The target is a guanylate cyclase domain-containing protein from Lachnospiraceae, possibly just one domain of it. Its site is a surface of helices, strands and loops, approached by a 66-residue minibinder with four strands and a helix.

Target: MSNEPNGFAKYLVIFVDILGSQNRVDFQETYKINKIFHEELERNKQNDMMHTVYFRKIYTFSDCAYIFYGFKDGISDERKDEGELFKVALCNCEPIFLRFIKERILFRGGISYGDAYVDPSKSMFFGDAVNKAYKMESEIAIHPRIVIDDYIAEAVLENISSVKYKIVAKNPEYISILGGGTGS

Starting binder: MIEIYRLENGLKFVYAKVERDGKTFKIYLLISKGILFAASVKGVKDPEDQKFVDRVIERIVEFVDS

The predicted pose of the binder on its target:
């Protein structure tokens, strides 16, 4: 029987908050939001059954959600590629956010990586990664609706930087626009 | 400067390194079908930095959008 000292594991944590819900709760709109979350995660779980080392869990509460991505229990350290985990999580979230945009559902949130405890049977979760994802939504929201922890972004870049079909561009008009604002 | 990586299903990961007035900004974007939905930015220290970076991001999204 394995006894981990503190029970934490590493998770990518996505916190999503739906905007514009503060006045009253409409059943059809709230049900649609929750349905989108669960349908897309269920679709991904079907793919998991074939080739996956990844654990996924979503918890929805009213107008927000926490989504967890980690490694399944018993996976050897050699199979735990963080960069691939992050890519999987980001790619799996795209359909959710695109459906929200298509349905004109406004949202914001944060994506963090770190220690968390996740109990799939008790709707219980906590940890530094959970707190960080929430704080990113409340304090560090910039132009895009979702803020990504820079550790995740850097790890994904490192993982994909060996890909042969990257596009490196210098746009003279782009450079000119960037420089034009500094003369003042 | 701007590196664009294609991931699955048309999702693009964009890395941009921009220098201005002795400051360096590192910008990481997730763009799909011309829509920016997630980002990470390093180097912003004040509101003027943020205004500049926001304009850079808007131009990148326009450039990447086919």
């Amino acid at each position: 029987m394995s006894n981990e000292p503190n029970g934490f594991a590493k998770y990518l944590v996505i916190f999503v908050d739906i905007l514009g819900s503060q006045n009253r709760v409409d059943f059809q709109e709230t049900y649609k939001i929750n349905k989108i979350f669960h349908e897309e995660l269920e679709r991904n779980k079907q793919n998991d059954m074939m080739h996956t080392v990844y654990f996924r869990k979503i918890y929805t509460f009213s107008d927000c959600a926490y989504i967890f991505y980690g490694f399944k229990d018993g996976i050897s350290d050699e199979r735990k590629d963080e960069g691939e985990l992050f890519k999987v999580a980001l790619c799996n979230c795209e359909p959710i956010f695109l459906r929200f945009i298509k349905e004109r559902i406004l949202f914001r949130g944060g994506i963090s990586y770190g220690d968390a405890y996740v109990d799939p049977s008790k709707s219980m979760f906590f940890g530094d990664a959970v707190n960080k994802a929430y704080k990113m939504e409340s304090e560090i929201a910039i132009h895009p609706r979702i803020v990504i922890d820079d550790y995740i972004a850097e790890a994904v870049l490192e993982n994909i930087s060996s890909v042969k079909y990257k596009i490196v561009a210098k746009n003279p008009e782009y450079i000119s626009i960037l420089g034009g604002g500094t003369g003042s | 400067m701007i590196e664009i990586y294609r991931l699955e299903n048309g999702l693009k990961f964009v890395y941009a390194k921009v220098e201005r007035d002795g400051k360096t900004f590192k910008i990481y974007l997730l763009i799909s079908k011309g829509i920016l939905f997630a980002a990470s930015v390093k180097g912003v220290k004040d509101p003027e930095d943020q205004k500049f970076v926001d304009r850079v991001i808007e131009r990148i999204v326009e450039f990447v959008d086919s």

All structures and outcomes here are computational, so each change in binding is predicted, not measured. We compare each mutant with the template, the best design so far. Substituted residues belong to the binder, and their contact partners to the target.

## Mutant 1: I2L, R59E

Ile2, on the first strand, touches Tyr174, and Arg59, on the helix, touches Ile177. The pair is favored by the calculation and becomes the template. Leu2 makes a backbone hydrogen bond with Lys170, while Glu59 has no steady partner. Better strand pairing may explain this, though neither substitution is tested alone.

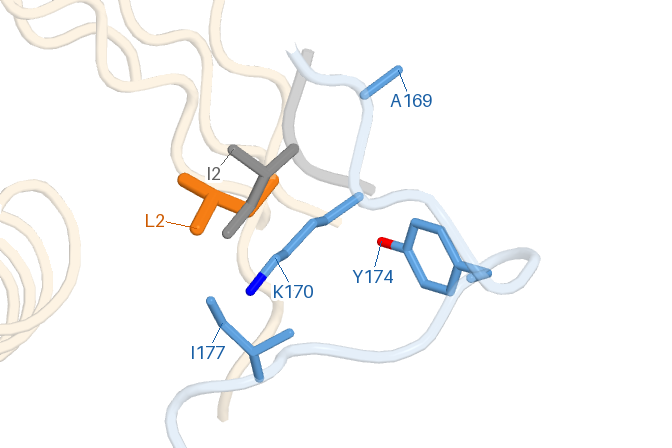
I2L near Lys170 and Tyr174, with the old side chain gray, the new one orange and target residues blue. Throughout, dashed lines are the polar contacts of just the one model drawn; the text follows the consensus of the predictions, so the two can differ.

## Mutant 2: Y5F, L11F, F37I

These are all strand positions. Tyr5 contacts Leu157, Ile160, Ser161 and Lys166; Leu11 meets Cys91 and Glu94; Phe37 meets Glu94 and Phe97. The result is a predicted loss. Phe5 drops Ser161 and Lys166, Phe11 trades Cys91 for Leu90, and Ile37 leaves Glu94. Thinner packing is the likely cost.

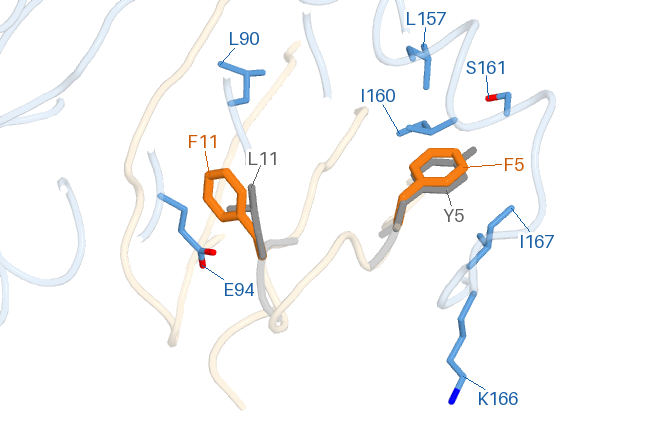
Y5F and L11F with target Leu90, Glu94, Leu157 and Ile160.

## Mutant 3: L11G, F13W, F52E

Leu11 covers Cys91 and Glu94, and nearby Phe13 lies against Ala153, Val156, Leu157 and Ile160. Phe52, on the helix, has no regular partner. This mutant is much less likely to bind, by the model, and cannot be placed reliably. Glycine removes a packing side chain and may loosen the strand, but the other substitutions could contribute.

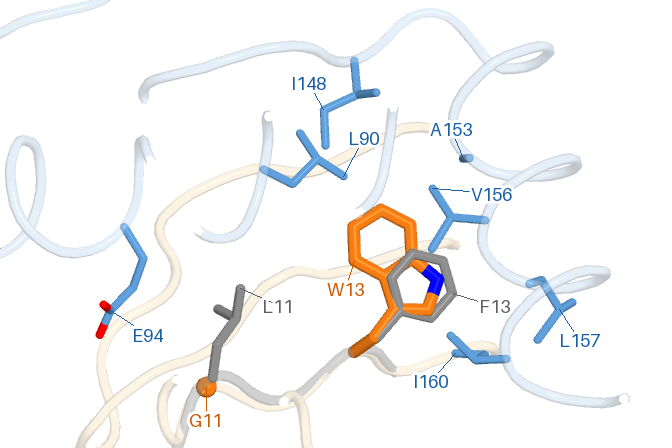
F13W and L11G overlaid on the template's pose, near target Glu94 and Leu157.

## Mutant 4: E19K, A38M

Glu19, on the second strand, makes no steady contact; Ala38, on the fourth, nestles against Ile146 and Ile148. The substitutions are expected to reduce affinity. Lys19 stays free. Met38 reaches further, to Leu90, Cys93, Phe97 and Ile111, but binder Leu7, Leu30 and Ser32 lose contacts. The larger side chain may wedge the surfaces apart.

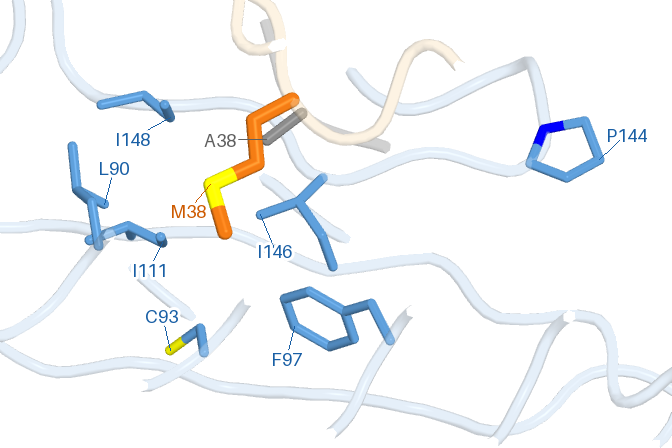
A38M among target Leu90, Phe97, Ile146 and Ile148.

## Mutant 5: E3D, E8A, E19L

On the first strand, Glu3 grazes Leu157 and Val168, and Glu8 grazes Cys91. Glu19 has no partner. The combination is predicted to be neutral, so the template stays. Asp3 gains a salt bridge with Lys166, while Ala8 and Leu19 touch little or nothing. An exposed ion pair may barely repay the water it displaces.

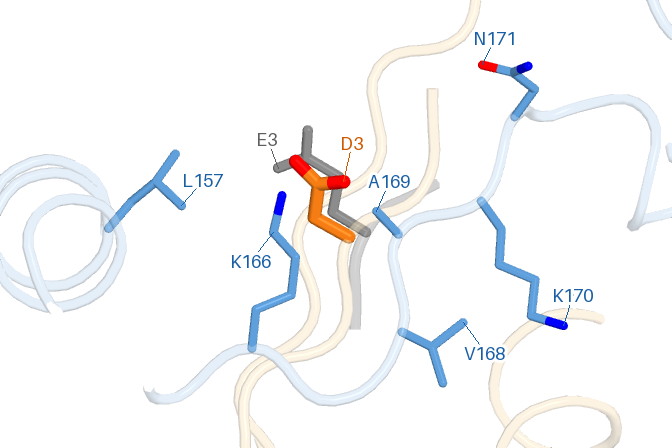
E3D near target Lys166 and Val168.

## Mutant 6: M1L, A38D

Met1, at the terminus, only brushes Ile175, while Ala38 faces Ile146 and Ile148. The pair is strongly disfavored by the calculation, which finds no dependable binding mode. Aspartate is the likelier cause, since burying a charge against isoleucines is costly.

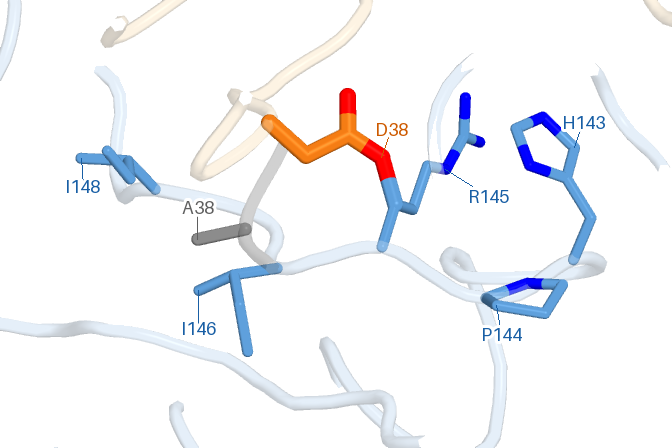
A38D beside target Ile146 and Ile148.

## Mutant 7: L2V, R6K, F13I

Leu2 bonds through its backbone to Lys170, Arg6 rests on Ile167, and Phe13 covers the helical patch around Leu157. We get a large predicted loss, with no trustworthy placement. Isoleucine may fill that patch less well than a ring, though we cannot separate the substitutions.

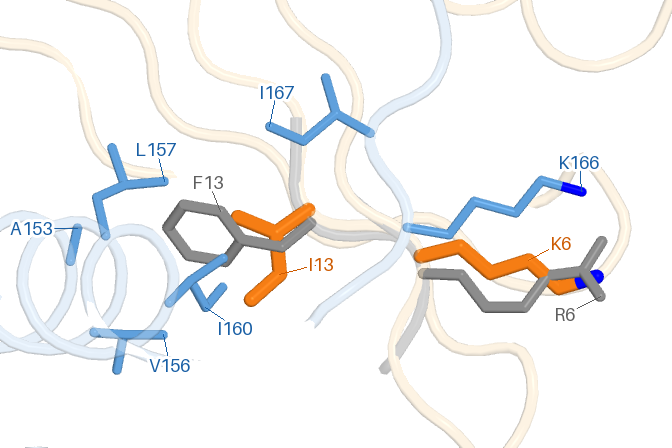
F13I and R6K with target Leu157, Ile160 and Ile167.

## Mutant 8: E3D, Y5R

Glu3 is marginal to the interface, whereas Tyr5 stretches from Leu157 and Ile160 to Lys166. The pair is predicted to be highly deleterious, and the docking becomes uncertain. E3D appears in a neutral mutant, so suspicion falls on Arg5, which brings charge to a hydrophobic patch beside a lysine.

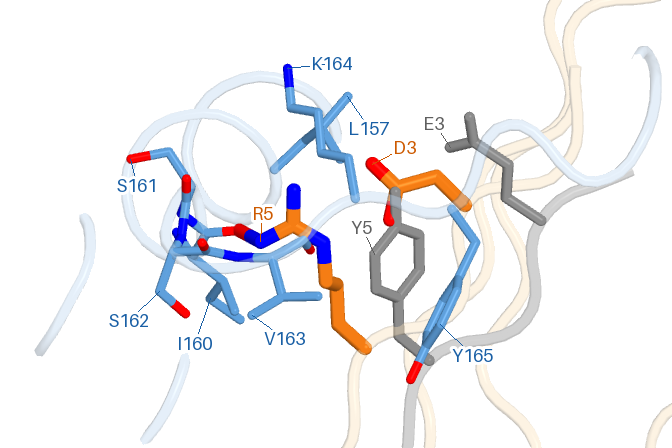
Y5R and E3D near target Leu157, Ile160 and Ser161.

## Mutant 9: F13W, E59A

Phe13 again starts against the helix carrying Leu157, and Glu59 has no steady contact. This mutant is less likely to bind, by the model. Trp13 extends to Leu90 and Ile148, and Ala59 skims Leu178. Contacts form elsewhere too, but binder Leu30 loses Ile148 and Ser32 loses Leu98. Tryptophan may crowd its neighbors, or losing the glutamate may matter.

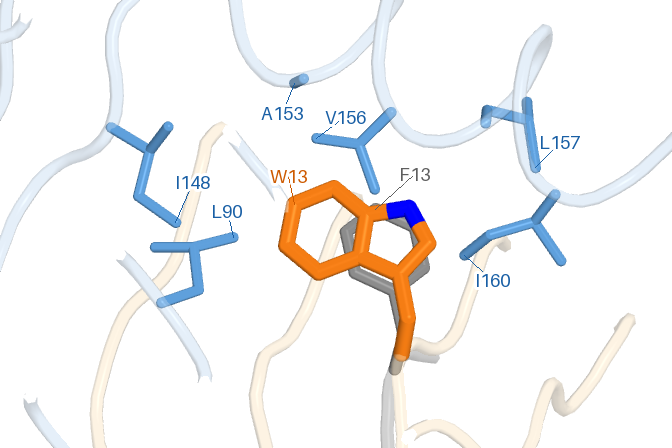
F13W among target Leu90, Ile148, Leu157 and Ile160.

## Mutant 10: F52Y, E59R

Neither Phe52 nor Glu59, both on the helix, steadily touches the target. The pair is disfavored by the calculation. Tyr52 stays unengaged, and Arg59 recovers its original contact with Ile177. Contacts do not explain this, although both mutants that replace Glu59 fare worse.

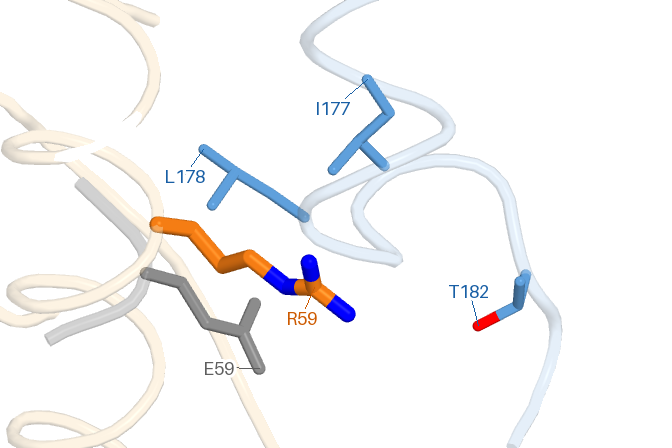
E59R near target Ile177 and Leu178.

## Mutant 11: L36F, K42A, E58D

On the fourth strand, Leu36 touches Pro144, and Lys42 lies against Asp150 and forms a salt bridge with Glu154. Helix residue Glu58 has no partner. Predicted affinity is essentially unchanged, and we keep the template. Phe36 meets Arg145, Ala42 gives up the bridge, and Asp58 stays free. Either that bridge is worth little, or the effects cancel.

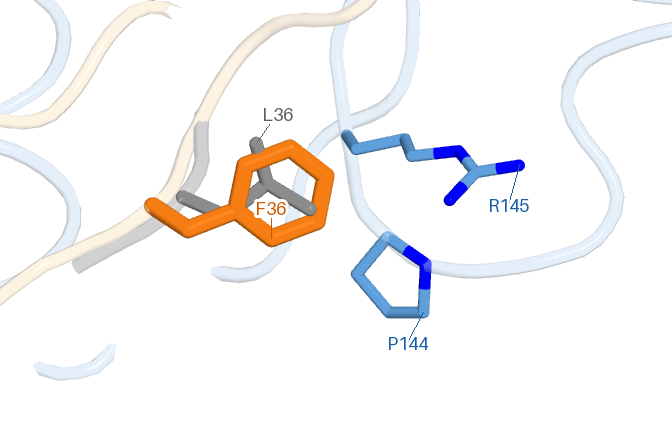
L36F beside target Pro144 and Arg145.

## Mutant 12: M1R, R6Y

Met1 lightly touches Ile175, and Arg6 leans on Ile167. Replacing them is expected to reduce affinity. The binder shifts, leaving Arg1 unpartnered and Tyr6 just reaching Ala169. The first strand's alignment is probably disturbed.

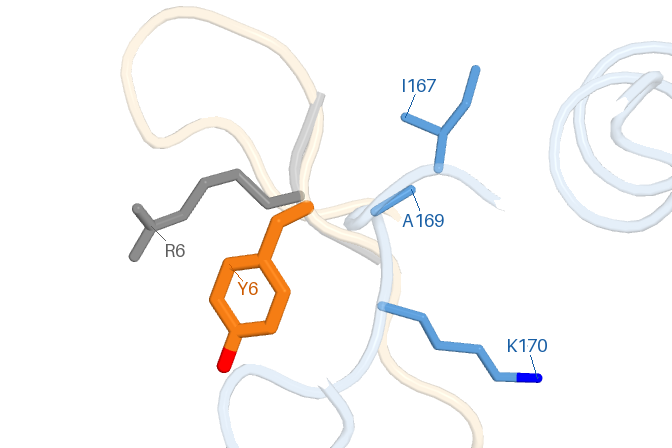
R6Y near target Ile167, Ala169 and Lys170.

## Mutant 13: E19Q, A39Q

Glu19 has no partner, while Ala39 touches Pro144 and makes backbone hydrogen bonds with Ile146 and Ile148. The outcome is a large predicted gain, and this becomes the template. Gln39 keeps the backbone bonds, lies along Arg145 and hydrogen-bonds to it. Glutamine's length and amide suit an arginine neighbor. With Gln19 still unengaged, Gln39 is the likelier source, though it is not isolated.

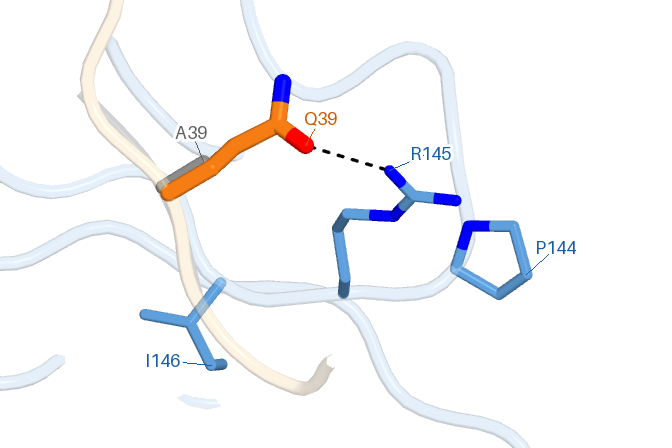
A39Q with target Pro144, Arg145 and Ile146.

## Mutant 14: R6E, S40A, F52Y

Arg6 now only skims Tyr165 and Ile167. Ser40, on the fourth strand, touches Ile148 and hydrogen-bonds to its backbone, and Phe52 has no steady partner. The set is expected to enhance affinity, and we carry it forward.

Glu6 touches Val168 and makes a backbone bond with Lys166, and binder Leu2 and Ile4 gain backbone bonds with Asn171 and Val168. Ala40 stays against Ile148, while Tyr52 reaches Leu178 and Gly179. Fuller strand pairing may be the reason, perhaps helped by an acid near target lysines. F52Y also appears in mutant 10, so any benefit seems to depend on context.

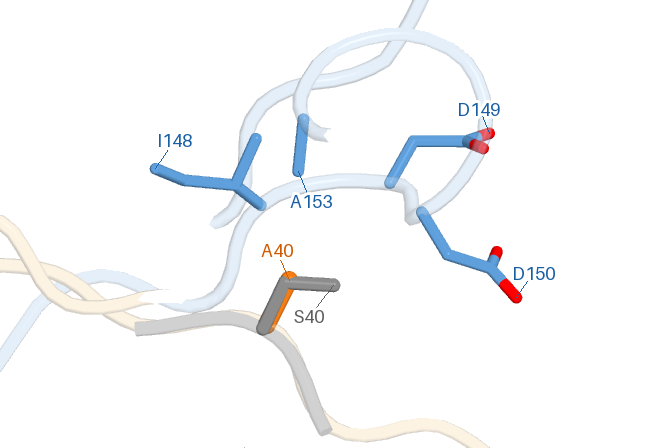
S40A near target Ile148, Asp150 and Ala153.

## Mutant 15: Y28K, Y52R

Tyr28, on the third strand, covers Ala153 and Glu154, and Tyr52 covers Leu178 and Gly179. This pair is predicted to be strongly deleterious. Lys28 keeps its neighbors and adds salt bridges with Asp150 and Glu154, but Arg52 disengages, and binder Met1 and Leu2 lose contacts. The ion pairs apparently cannot make up for lost aromatic packing.

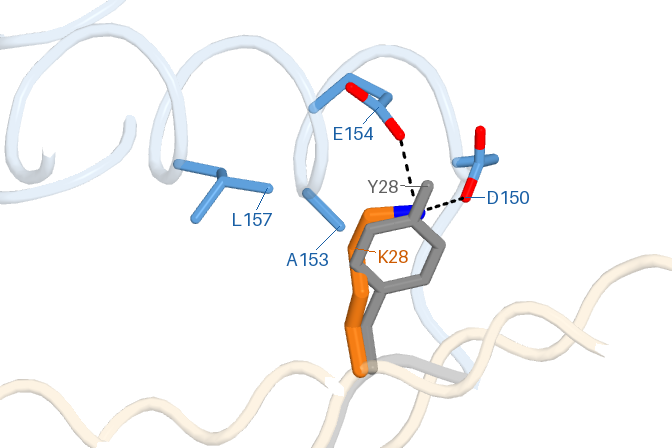
Y28K with target Asp150, Ala153 and Glu154.

## Mutant 16: M1E, L7E, F37V

Met1 now touches Pro172 and bonds to the backbone of Tyr174. Leu7 sits among Cys91, Ile160 and Tyr165. Phe37 meets Glu94 and Phe97, with a backbone bond to Ile146. The calculation strongly disfavors this mutant. The binder moves: Glu1 detaches, Glu7 scarcely reaches Ile160, and Val37 keeps only Phe97. Charge at hydrophobic positions and a smaller residue at 37 probably undermine both pairing strands.

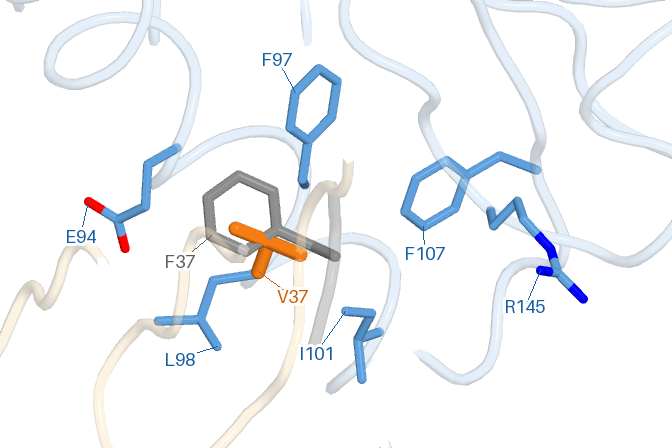
F37V near target Glu94, Phe97 and Leu98.

## What the predictions favor

The best design is mutant 14, carrying I2L, R6E, E19Q, A39Q, S40A, F52Y and R59E. It is much more likely to bind than the start, by the model, and its interface is confidently predicted.

Final binder: MLEIYELENGLKFVYAKVQRDGKTFKIYLLISKGILFAQAVKGVKDPEDQKYVDRVIEEIVEFVDS

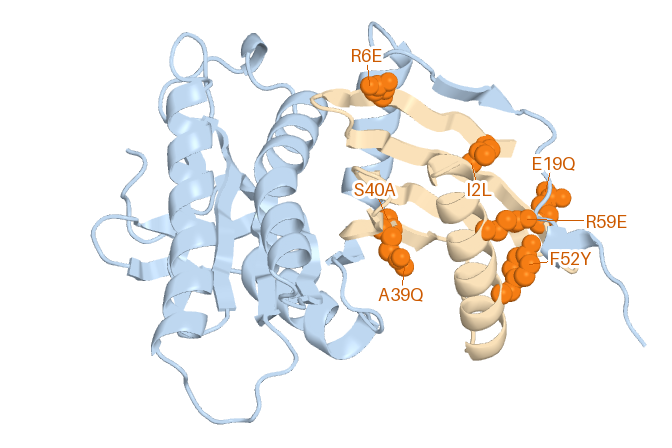
The final complex, with the target pale blue, the binder pale orange and substituted side chains as orange spheres.

The predictions favor backbone pairing along two stretches: the binder's first strand with target Lys166 to Tyr174, and its fourth with Ile146 and Ile148. Between them, they favor aromatic rings at binder positions 5, 13 and 37 and leucines at 7 and 11, covering the target helices around Phe97, Leu157 and Ile160. Position 38 appears to need a small, nonpolar side chain.

Around this core, the favored design has Gln39 against target Arg145, Tyr28 over Ala153 and Tyr52 against Leu178. It also has glutamates at 6 and 59, the latter now hydrogen-bonding to target Tyr174, Ser176 and Ile177.

These preferences are inferred from combined substitutions. They argue against putting charge on the hydrophobic patches, adding bulk at binder positions 13 or 38, and trading aromatic packing for salt bridges.